The target is a toxin protein from bacteria, and the sequence shown may be one domain of it.

Target sequence: MGRPCFEDVLEALAEGGFRDVLINPNYPDQKILIVMIDNYAHAVPFKETTDLFFLFTVYPSRAYQKQYGGKK

The binder is an antibody Fv, a heavy and a light variable domain, and residues are numbered sequentially along each chain as shown.

Starting binder: VH: QVQLVQSGAEVKKPGSSVKVSCKASGGSSGVIDSGWVRQAPGQGLEWVGSVSLLRREINYARKFQGRVTITADKSSNIAYMELTSLRFEDTAVYYCARDRLTPLGPNMLRLVYAMFVWGQGTTVTVSS VL: QSALTQPPSASGSPGQSVTISCTGTYNDGADFDYLSWYQQHAGKVPKLMIFEVSKRPSGVPDRFSGSKSGNTASLTVSGLQAEDEADYYCSSYDDINKRYVFGGGTKLTVL

Predicted structure:
């Protein structure tokens, strides 16, 4: 199992892995997608235009796992 | 492969409300933007409103503003459209429909603003 | 304010080509970059035929094509077949007002 990548994000969204979208408190013009990958919560900071979404990174998060990981 | 399954037909009196559900099944629950389109008997397609969970946005057609509420349940992949203060001219088939996120590169996704998947429709009849 | 105007009807004989127009009547410097076309047979749900002006979803025959010039988008159905008889709707997204709009529809008859 390698590090998560953006293709993993797309696969997770297709499989019902979406959990939430949050405003990024550190970067107000960014949002954070919360998505389940391999049954573990990941954060995906992004920004957007009318039709584009720019994903900055994907990382597993213990904090978001505590908040979203029991939801099925 | 992906199917949108809507709740059953409704008969309502003027002044009442209706709430139509739309559930994604058959694999692609990651389609998170939901649009609602209606079609009165013998008439064309009319957009009612849309919700985008990814953008945290809800938008309604001007003529429905104040009477329609569109929601989406993040965890169960069900979207809802509620229309209040029903009138005879609200008699129509109400469709849910969904857009698609398309990869454009390694770190970019594109929303194409087209309705790739349609529910079977829910007939709402408003009569006294 | 934005509206999409389609002819109410169009017709052609089997094997011919027919073109259905969709013209924006409110021009904000509008591009039809988000323009799509839907086919609806009588009593059936709509089906996406063209998105982003000229792209076909998987499963749509290549005899359906889309284009635009100025404020007018066109759907061309070549090699017309009996099953192409349906209503056709254009739709676009107005990114200023954050709203979709549908054209009034065109009834295509195969003679």
């Amino acid at each position: 199992m390698g590090r998560p990548c953006f293709e993993d994000v797309l696969e997770a969204l297709a499989e019902g892995g979406f959990r939430d979208v949050l405003i990024n408190p550190n970067y107000p013009d960014q949002k954070i997608l919360i998505v389940m990958i391999d049954n573990y919560a990941h954060a995906v900071p992004f920004k957007e235009t009318t039709d584009l979404f720019f994903l900055f990174t994907v990382y597993p998060s213990r904090a978001y796992q505590k908040q979203y990981g029991g939801k099925k | 492969q992906v199917q949108l399954v809507q709740s059953g037909a409704e008969v309502k009196k003027p002044g009442s409300s209706v709430k139509v559900s739309c559930k994604a099944s058959g694999g692609s629950s990651g389609v998170i933007d939901s649009g609602w389109v209606r079609q009165a008997p013998g008439q064309g397609l009319e957009w009612v409103g849309s919700v985008s969970l990814l953008r945290r946005e809800i938008n309604y057609a001007r003529k429905f503003q104040g009477r329609v509420t569109i929601t989406a349940d993040k965890s169960s992949n069900i979207a809802y459209m509620e229309l209040t203060s029903l009138r005879f001219e609200d008699t129509a088939v109400y469709y849910c429909a969904r857009d698609r996120l398309t990869p454009l590169g390694p770190n970019m996704l594109r929303l194409v603003y087209a309705m790739f998947v349609w529910g079977q429709g829910t007939t709402v009849t408003v009569s006294s | 304010q934005s509206a999409l105007t389609q002819p109410p009807s169009a017709s052609g004989s089997p094997g011919q080509s027919v073109t259905i127009s969709c013209t924006g009547t409110y021009n904000d410097g509008a591009d039809f970059d988000y323009l799509s076309w839907y086919q609806q047979h009588a009593g059936k749900v709509p089906k996406l035929m063209i998105f982003e002006v000229s792209k076909r979803p998987s499963g749509v025959p290549d005899r359906f094509s889309g284009s635009k010039s100025g404020n007018t988008a066109s759907l061309t159905v070549s090699g017309l077949q009996a099953e192409d008889e349906a209503d056709y709707y254009c739709s676009s997204y107005d990114d200023i007002n954050k709203r979709y709009v549908f054209g009034g529809g065109t009834k295509l008859t195969v003679l």

Every structure and every change in binding described here comes from computation; nothing has been measured at the bench.

The site on the target is largely greasy, with charges around it. Phe6, Leu10 and Leu13 come from helices, while Phe46, Phe53, Phe54 and Leu55 lie on strands. Among them sit the charged residues Asp20, Lys31, Glu48 and Asp51, and the loop residues Thr49 and Thr50. In the starting model the heavy chain does most of the work. Leu53 and Leu54 in CDR-H2 cover Phe18, Phe46 and Phe53; Arg55 beside them forms a salt bridge with target Glu48 and hydrogen bonds to the backbone of Thr49 and Thr50. The long CDR-H3 runs along the strand from Phe53 to Leu55. The light chain adds Tyr34 and Asp95, both near Thr50. Each variant below starts from the working design, meaning the best design so far.

The first variant combines heavy L53M, heavy L109Y, light Y93L and light D95L. Computed binding goes down, by a large margin, and the working design stays as it is. Heavy Met53 still rests on target Phe18, and light Leu95 still touches Thr50. The clearest change is in CDR-H3: Leu109 sits against Leu10, Phe53 and Leu55, whereas Tyr109 keeps its backbone hydrogen bonding with Phe53 but loses the side-chain contact there, reaching Phe6 instead. A plausible reason is that the larger, more polar tyrosine fits this greasy spot less well, though the other three substitutions may share the blame.

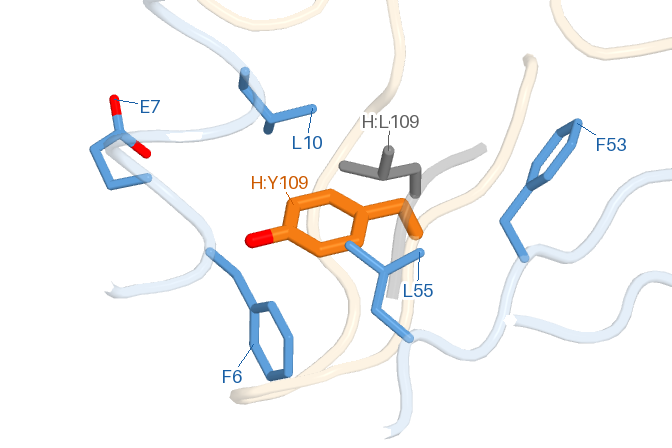
Heavy L109Y beside target Phe6, Leu10, Phe53 and Leu55, with the old side chain in gray, the new one in orange and the target's residues in blue. Throughout, dashed lines are the polar contacts of just the one model drawn; the text counts only contacts that most of the models share.

The next variant carries heavy I32L, heavy L54Y, heavy L109F and heavy R110K. Again computed binding goes down a long way, so none of the four is kept. Leu32, in CDR-H1, gains a contact with target Phe18, but Tyr54 lets go of Phe46, and Phe109 no longer touches Leu10 or Phe53 with its side chain. Arg110, in CDR-H3, has a salt bridge with target Asp51 that Lys110 does not reproduce, although both residues lie against Leu52. The loss probably reflects this thinner set of contacts, without showing which substitution matters most.

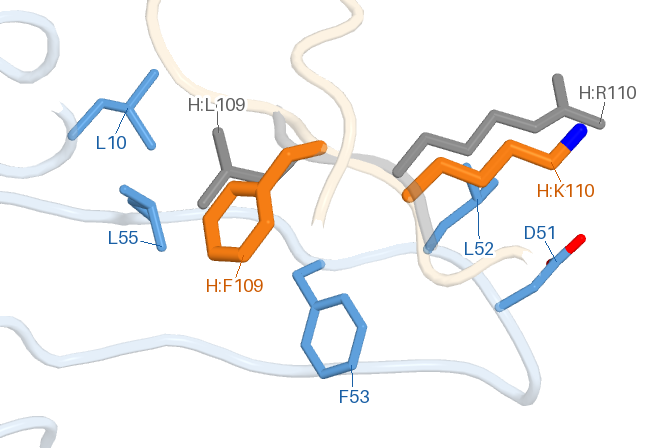
Heavy L109F and heavy R110K near target Leu10, Asp51, Leu52, Phe53 and Leu55.

Two substitutions make up the following variant: heavy G30N in CDR-H1 and heavy L111Q in CDR-H3. Computed binding goes up, and both are carried forward into the working design. The contacts say little about why. Gly30 only grazes target Ala14, and Asn30 has no steady contact at all. Residue 111 keeps its backbone-to-backbone hydrogen bonding with Asp51 whether it is leucine or glutamine. Perhaps a polar side chain is more at ease than a greasy one beside charged Asp51, but the two substitutions are not separated.

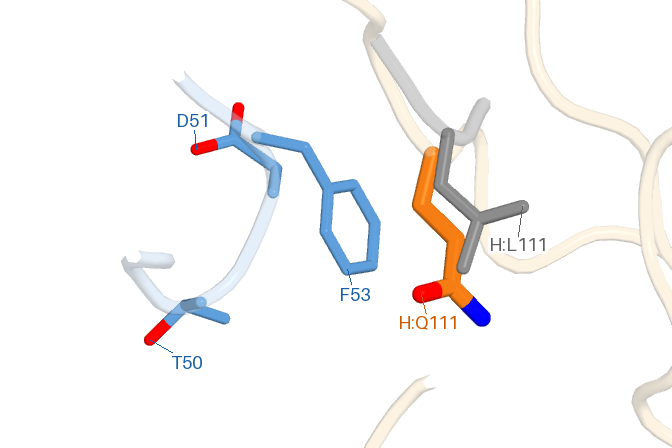
Heavy L111Q near target Thr50, Asp51 and Phe53.

From this updated working design, a variant takes on heavy I32K, heavy R55K, heavy P103V and light D95L. Computed binding goes down, and the working design is unchanged. The whole pose shifts, which blurs any single cause. Lys32 now touches target Phe18 and Arg19 and hydrogen-bonds to the backbone of Arg19. Lys55 still covers Phe53 but gives up the side-chain hydrogen bonds that Arg55 makes to the backbone of Thr49 and Thr50. Val103 and light Leu95 hold the contacts of the residues they replace. One likely cost is placing a positive lysine next to positive Arg19.

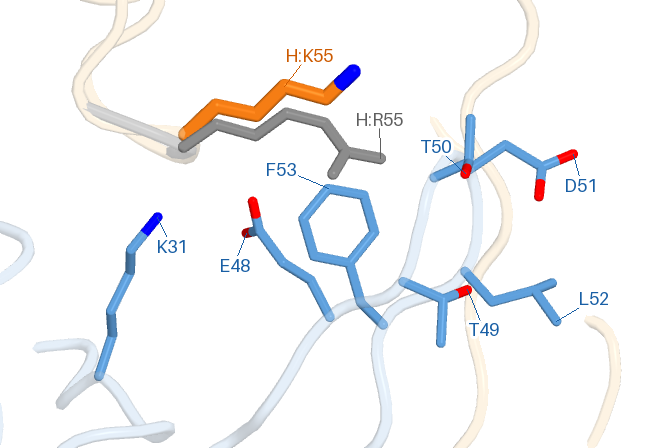
Heavy R55K among target Lys31, Glu48, Thr49, Thr50, Asp51, Leu52 and Phe53.

Next come two aromatic substitutions, heavy S28W in CDR-H1 and heavy P106F in CDR-H3. Computed binding holds about level, and neither is adopted. Trp28 does no more than brush target Leu13, much as Ser28 brushes Ala14. Phe106 does settle against Phe6, which Pro106 only grazes. Added aromatic surface seems to bring little here, perhaps because position 28 lies at the edge of the contact area.

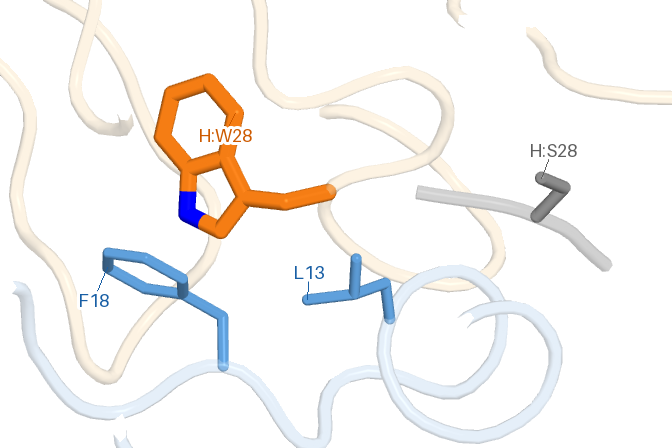
Heavy S28W near target Leu13 and Phe18, with the old binder laid onto the new pose.

The variant that follows joins heavy L54V, heavy P103S, heavy L109F and heavy Y113L. Computed binding goes down, and the working design remains in place. Val54 still meets Phe46 and Phe53 but no longer reaches Leu33. Ser103 drops the contact that Pro103 has with target Leu10. Phe109 loses its side-chain contact with Phe53 and picks up Leu55. Leu113 stays against Thr50 and Asp51 without the hydrogen bond that Tyr113 makes to the backbone of Thr50. A leucine side chain cannot make that bond, so its loss is a reasonable part of the explanation, alongside the smaller side chains at 54 and 103.

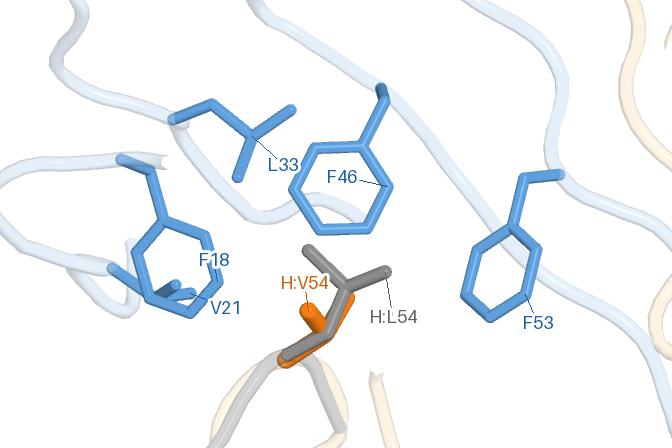
Heavy L54V near target Phe18, Val21, Leu33, Phe46 and Phe53.

Another variant brings together heavy S29V, heavy L101I, heavy N107D and heavy R110S. The fall in computed binding is large, and all four are dropped. Ile101 covers Phe53 just as Leu101 does, and position 29 has only slight contact to lose. In CDR-H3, Asp107 keeps its place on Phe6 and its backbone pairing with Leu55 but loses the side-chain hydrogen bond of Asn107 to the backbone of Leu55. Ser110 barely reaches Leu52, which Arg110 covers. A likely reading is that a short serine cannot replace the long arginine, and that a negative charge suits greasy Phe6 poorly.

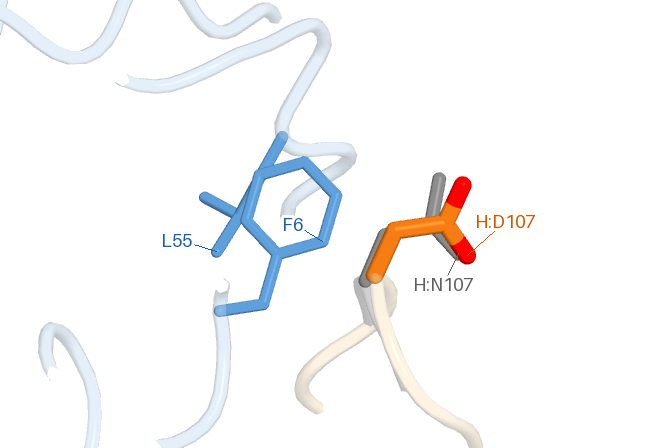
Heavy N107D near target Phe6 and Leu55.

Heavy Q111M and light Y34T are tested together next. Computed binding goes down, leaving the working design untouched. Met111 keeps the backbone hydrogen bonding with Asp51 and even adds contact with Phe53. On the light chain, Thr34 loses the contact that Tyr34, in CDR-L1, has with target Thr50. The smaller side chain probably falls short, so the missing light-chain contact may outweigh the new greasy one.

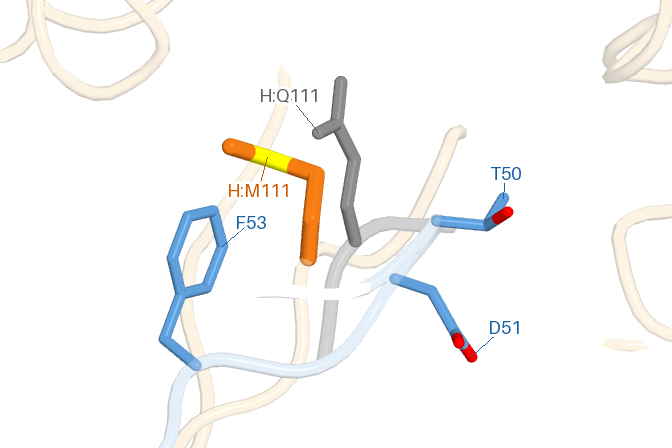
Heavy Q111M near target Thr50, Asp51 and Phe53.

Heavy L54Q and heavy P106Y form the next pair. Computed binding goes down sharply, and the pair is set aside. Tyr106 gains contact with Phe6, as Phe106 did earlier. Leu54 touches Leu33, Phe46 and Phe53, while Gln54 holds on to Phe53 alone. The probable reason is polarity: glutamine's amide is poorly matched to a greasy pocket. The P106F result, with its level outcome, fits the idea that position 54 carries more of the loss, though it does not prove it.

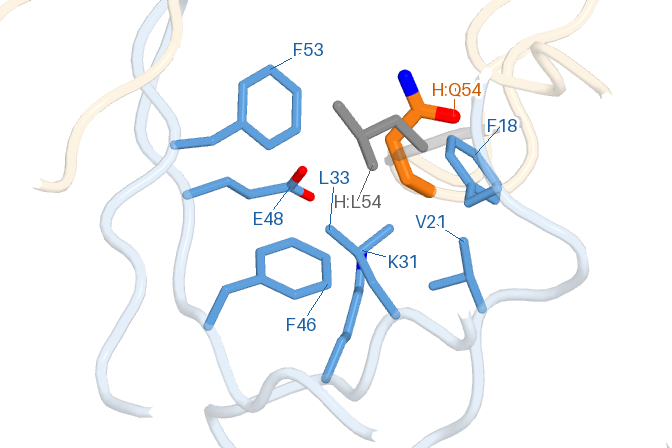
Heavy L54Q among target Phe18, Val21, Lys31, Leu33, Phe46, Glu48 and Phe53.

The variant after that contains heavy S29K, heavy N30D, heavy N107H and light Y34E. Computed binding goes down, so the working design carries on as before. Lys29 and Asp30 shift toward target Gly16, with little to show for it. His107 retains Phe6 and the backbone pairing with Leu55, but not the side-chain hydrogen bond to the backbone there. Light Glu34 loses Thr50 and places a negative charge close to negative Asp51. That repulsion is a likely contributor.

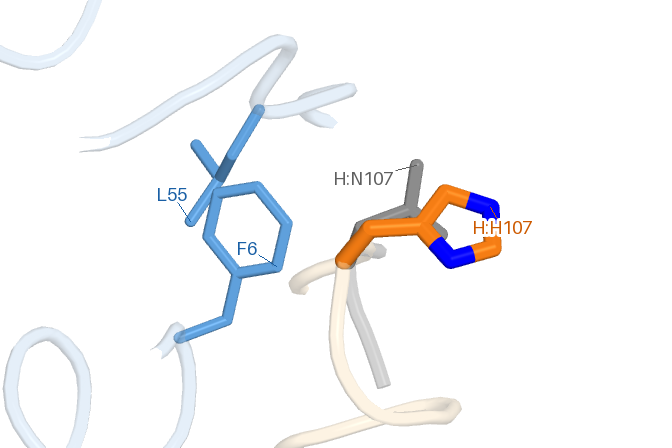
Heavy N107H near target Phe6 and Leu55.

Charge returns to CDR-H1 in a variant with heavy S29R and heavy N30E. Computed binding stays about where it was, and the working design is kept. Arg29 makes firmer contact with target Leu13 and Ala14 than Ser29 does, while residue 30 has no steady contact either before or after. The edge of the site appears to tolerate these charges without rewarding them.

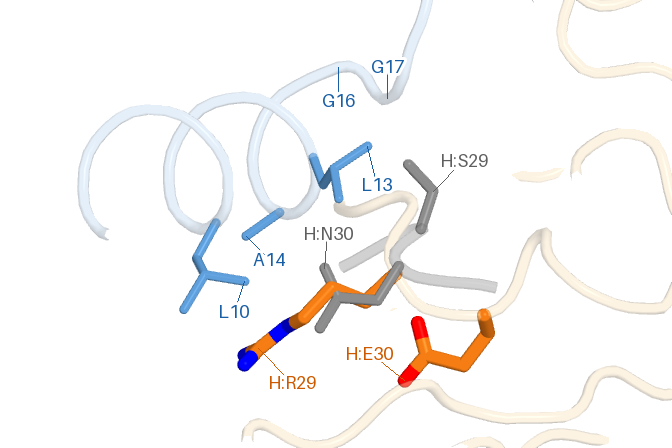
Heavy S29R and heavy N30E near target Leu10, Leu13, Ala14, Gly16 and Gly17.

The next combination is heavy R55F, heavy N107F, heavy Y113L and light P57A. Computed binding drops heavily, and nothing is carried forward. Phe55 gains contact with Phe46 and Glu48, and its backbone hydrogen-bonds to Lys31, yet the side-chain hydrogen bonds of Arg55 to the backbone of Thr49 and Thr50 are gone. Leu113 likewise loses the bond of Tyr113 to the backbone of Thr50. Phe107 stays on Phe6, and light residue 57 touches nothing steadily. Presumably more greasy contact does not repay the lost polar bonds.

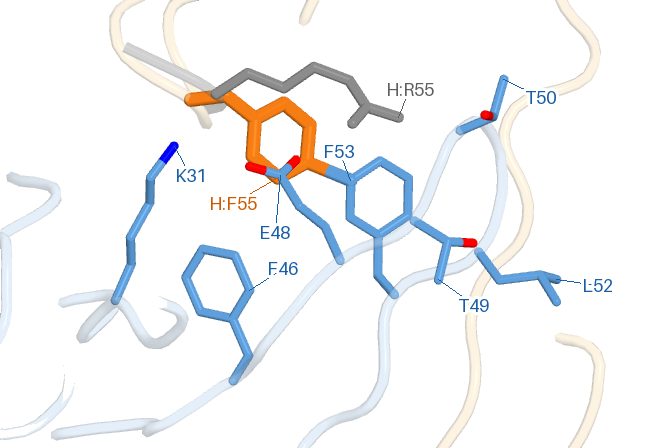
Heavy R55F among target Lys31, Phe46, Glu48, Thr49, Thr50, Leu52 and Phe53.

Heavy R55K and heavy R56L, neighbors in CDR-H2, come next. Computed binding is essentially unmoved, and the working design stands. Lys55 keeps Phe53, adds contact with Glu48 and retains a hydrogen bond to the backbone of Thr50, though not of Thr49. Leu56 gives up the hydrogen bond of Arg56 to the backbone of Val21 but still covers Val21, Ile23 and Lys31. Lysine probably manages at 55 because it preserves the positive charge, and leucine at 56 because its neighbors there are partly greasy.

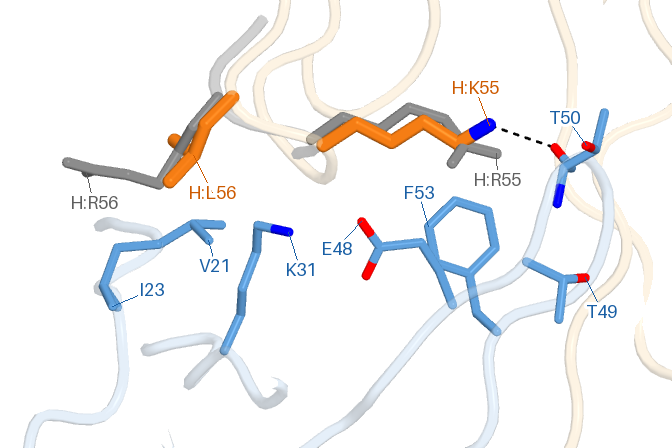
Heavy R55K and heavy R56L near target Val21, Ile23, Lys31, Glu48, Thr49, Thr50 and Phe53.

A further variant pairs heavy Q111K with light Y34L. Computed binding goes down, and the working design does not change. Lys111 keeps the backbone hydrogen bonding with Asp51, and its positive charge brings no new side-chain contact. Light Leu34 loses Thr50, just as Thr34 did. The missing contact at light 34 is again the most visible difference, and so the likeliest reason.

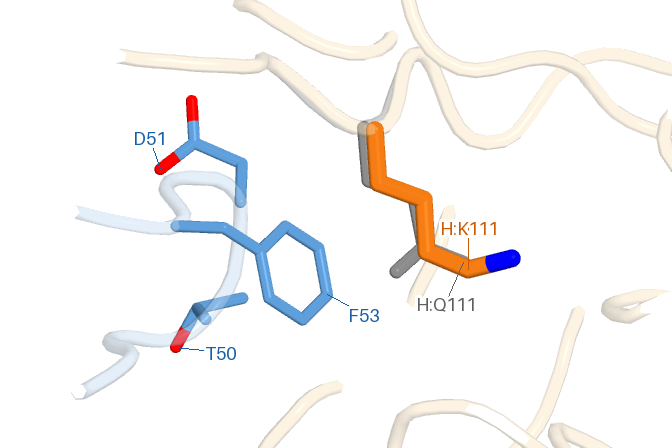
Heavy Q111K near target Thr50, Asp51 and Phe53.

Four heavy-chain substitutions follow: R56L, N107F, M108Q and Q111L. Computed binding falls far, and the working design is retained. The pose shifts. Phe107 gains Phe54, but Gln108 only skims Leu52 and Phe54, which Met108 covers properly. Leu111 turns to Phe53 and loses its backbone hydrogen bonding with Asp51, and the side-chain hydrogen bonds of Arg55 and Tyr113 to the loop disappear too. Polar glutamine against greasy Phe54 may be part of the problem.

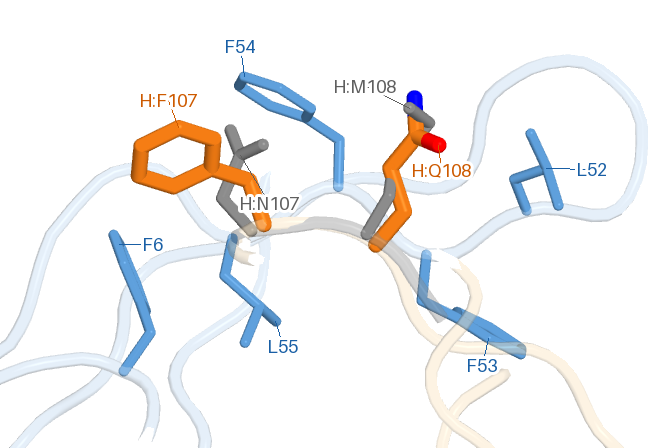
Heavy N107F and heavy M108Q near target Phe6, Leu52, Phe53, Phe54 and Leu55.

Heavy R55W, heavy L101F, heavy Q111K and light Y93E are then combined. Computed binding goes down by a wide margin, and the working design is kept. The model does not settle on a trustworthy placement for this complex, so its contacts cannot be read. What can be said is that tryptophan removes the positive charge at 55, which may well hurt near Glu48.

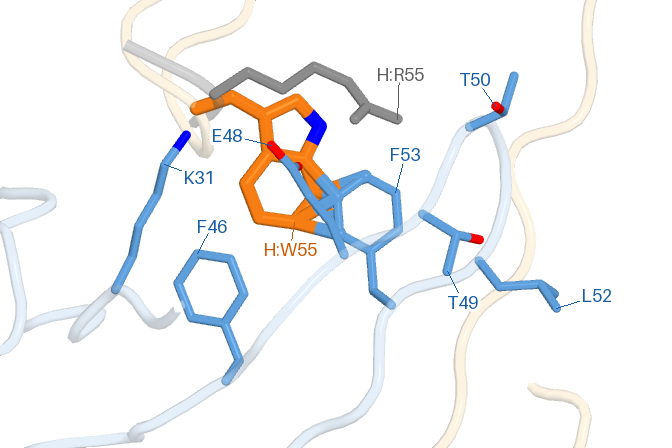
Heavy R55W among target Lys31, Phe46, Glu48, Thr49, Thr50, Leu52 and Phe53.

Heavy R55L and heavy L104D make up the variant that comes next. A large drop in computed binding results, and both are left out. Leu55 still lies on Phe53 but has no hydrogen bonds to Thr49 or Thr50. Asp104 moves against Leu52, and Tyr113 and light Tyr34 both lose their contact with Thr50. Leucine's inability to hydrogen-bond through its side chain is the likely weakness at 55, with Asp104 a possible partner in the loss.

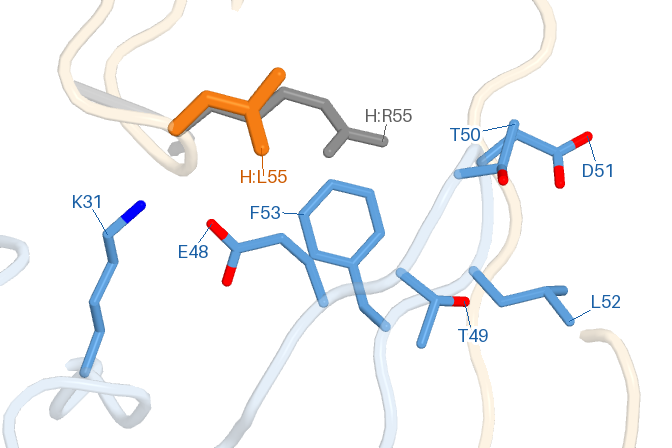
Heavy R55L among target Lys31, Glu48, Thr49, Thr50, Asp51, Leu52 and Phe53.

The variant considered now has heavy V31I, heavy R56L, heavy N107F and heavy M108I. Computed binding goes up, and all four enter the working design. Ile31, in CDR-H1, reaches target Leu13 and Phe18, where Val31 has no steady contact. Leu56 keeps its greasy contacts. Phe107 covers Phe6 and Leu55 and keeps its backbone pairing, though the side-chain hydrogen bond is lost. Ile108 stays on Phe54, and Pro103 now touches Phe6 as well. The gain plausibly comes from fuller greasy packing, but no variant isolates any one of the four.

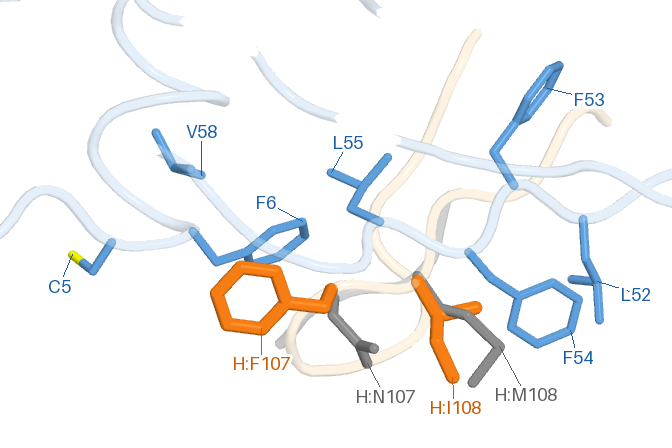
Heavy N107F and heavy M108I near target Cys5, Phe6, Leu52, Phe53, Phe54, Leu55 and Val58.

This last working design is the best of the series, with a large computed gain over the start. It differs from the starting binder by heavy G30N, V31I, R56L, N107F, M108I and L111Q.

Best design: VH: QVQLVQSGAEVKKPGSSVKVSCKASGGSSNIIDSGWVRQAPGQGLEWVGSVSLLRLEINYARKFQGRVTITADKSSNIAYMELTSLRFEDTAVYYCARDRLTPLGPFILRQVYAMFVWGQGTTVTVSS VL: QSALTQPPSASGSPGQSVTISCTGTYNDGADFDYLSWYQQHAGKVPKLMIFEVSKRPSGVPDRFSGSKSGNTASLTVSGLQAEDEADYYCSSYDDINKRYVFGGGTKLTVL

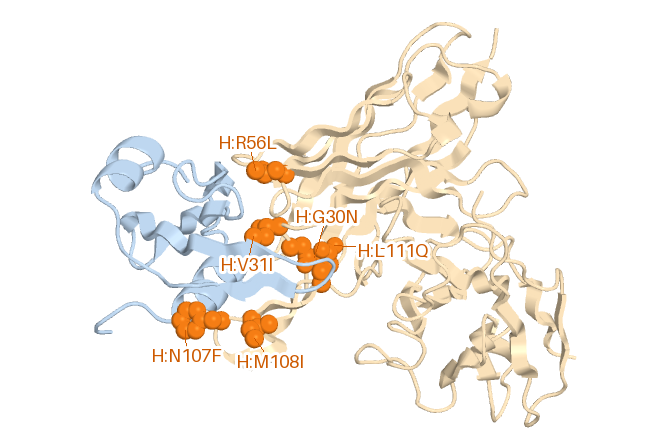
The whole final complex, with the target in pale blue, the binder in pale orange and the side chains that differ from the start as orange spheres.

What does this target want from a binder? The predictions favor a greasy heavy-chain surface held in place by a few well-placed polar groups. At heavy 54, leucine is the choice to keep: tyrosine, valine and glutamine all appear in variants that lose. Leucine at 109 has a similar record against tyrosine and phenylalanine. Positions 31, 107 and 108 seem to welcome greasy side chains facing Leu13, Phe6 and Phe54, but this rests on one winning combination, and Phe107 also appears in two losing ones.

Heavy 55 calls for a positive side chain that can hydrogen-bond to the Thr49 and Thr50 loop. Arginine is the safest, lysine is tolerated in one pairing, and the variants with phenylalanine, tryptophan or leucine all fall far. Tyrosine at heavy 113 and light 34 is also worth keeping near Thr50, since every variant that replaces either one loses. Arginine at heavy 110 looks similar, with lysine and serine both in losing company. At heavy 111, glutamine beside Asp51 has the best record. Heavy 28 to 30, at the rim, matter less clearly.

The things to avoid are polar groups against the phenylalanines, negative charge near Asp51, and greasy replacements for the side chains that bond to the loop. Because nearly all these substitutions were tried in company, each lesson is best treated as a prediction to test one change at a time.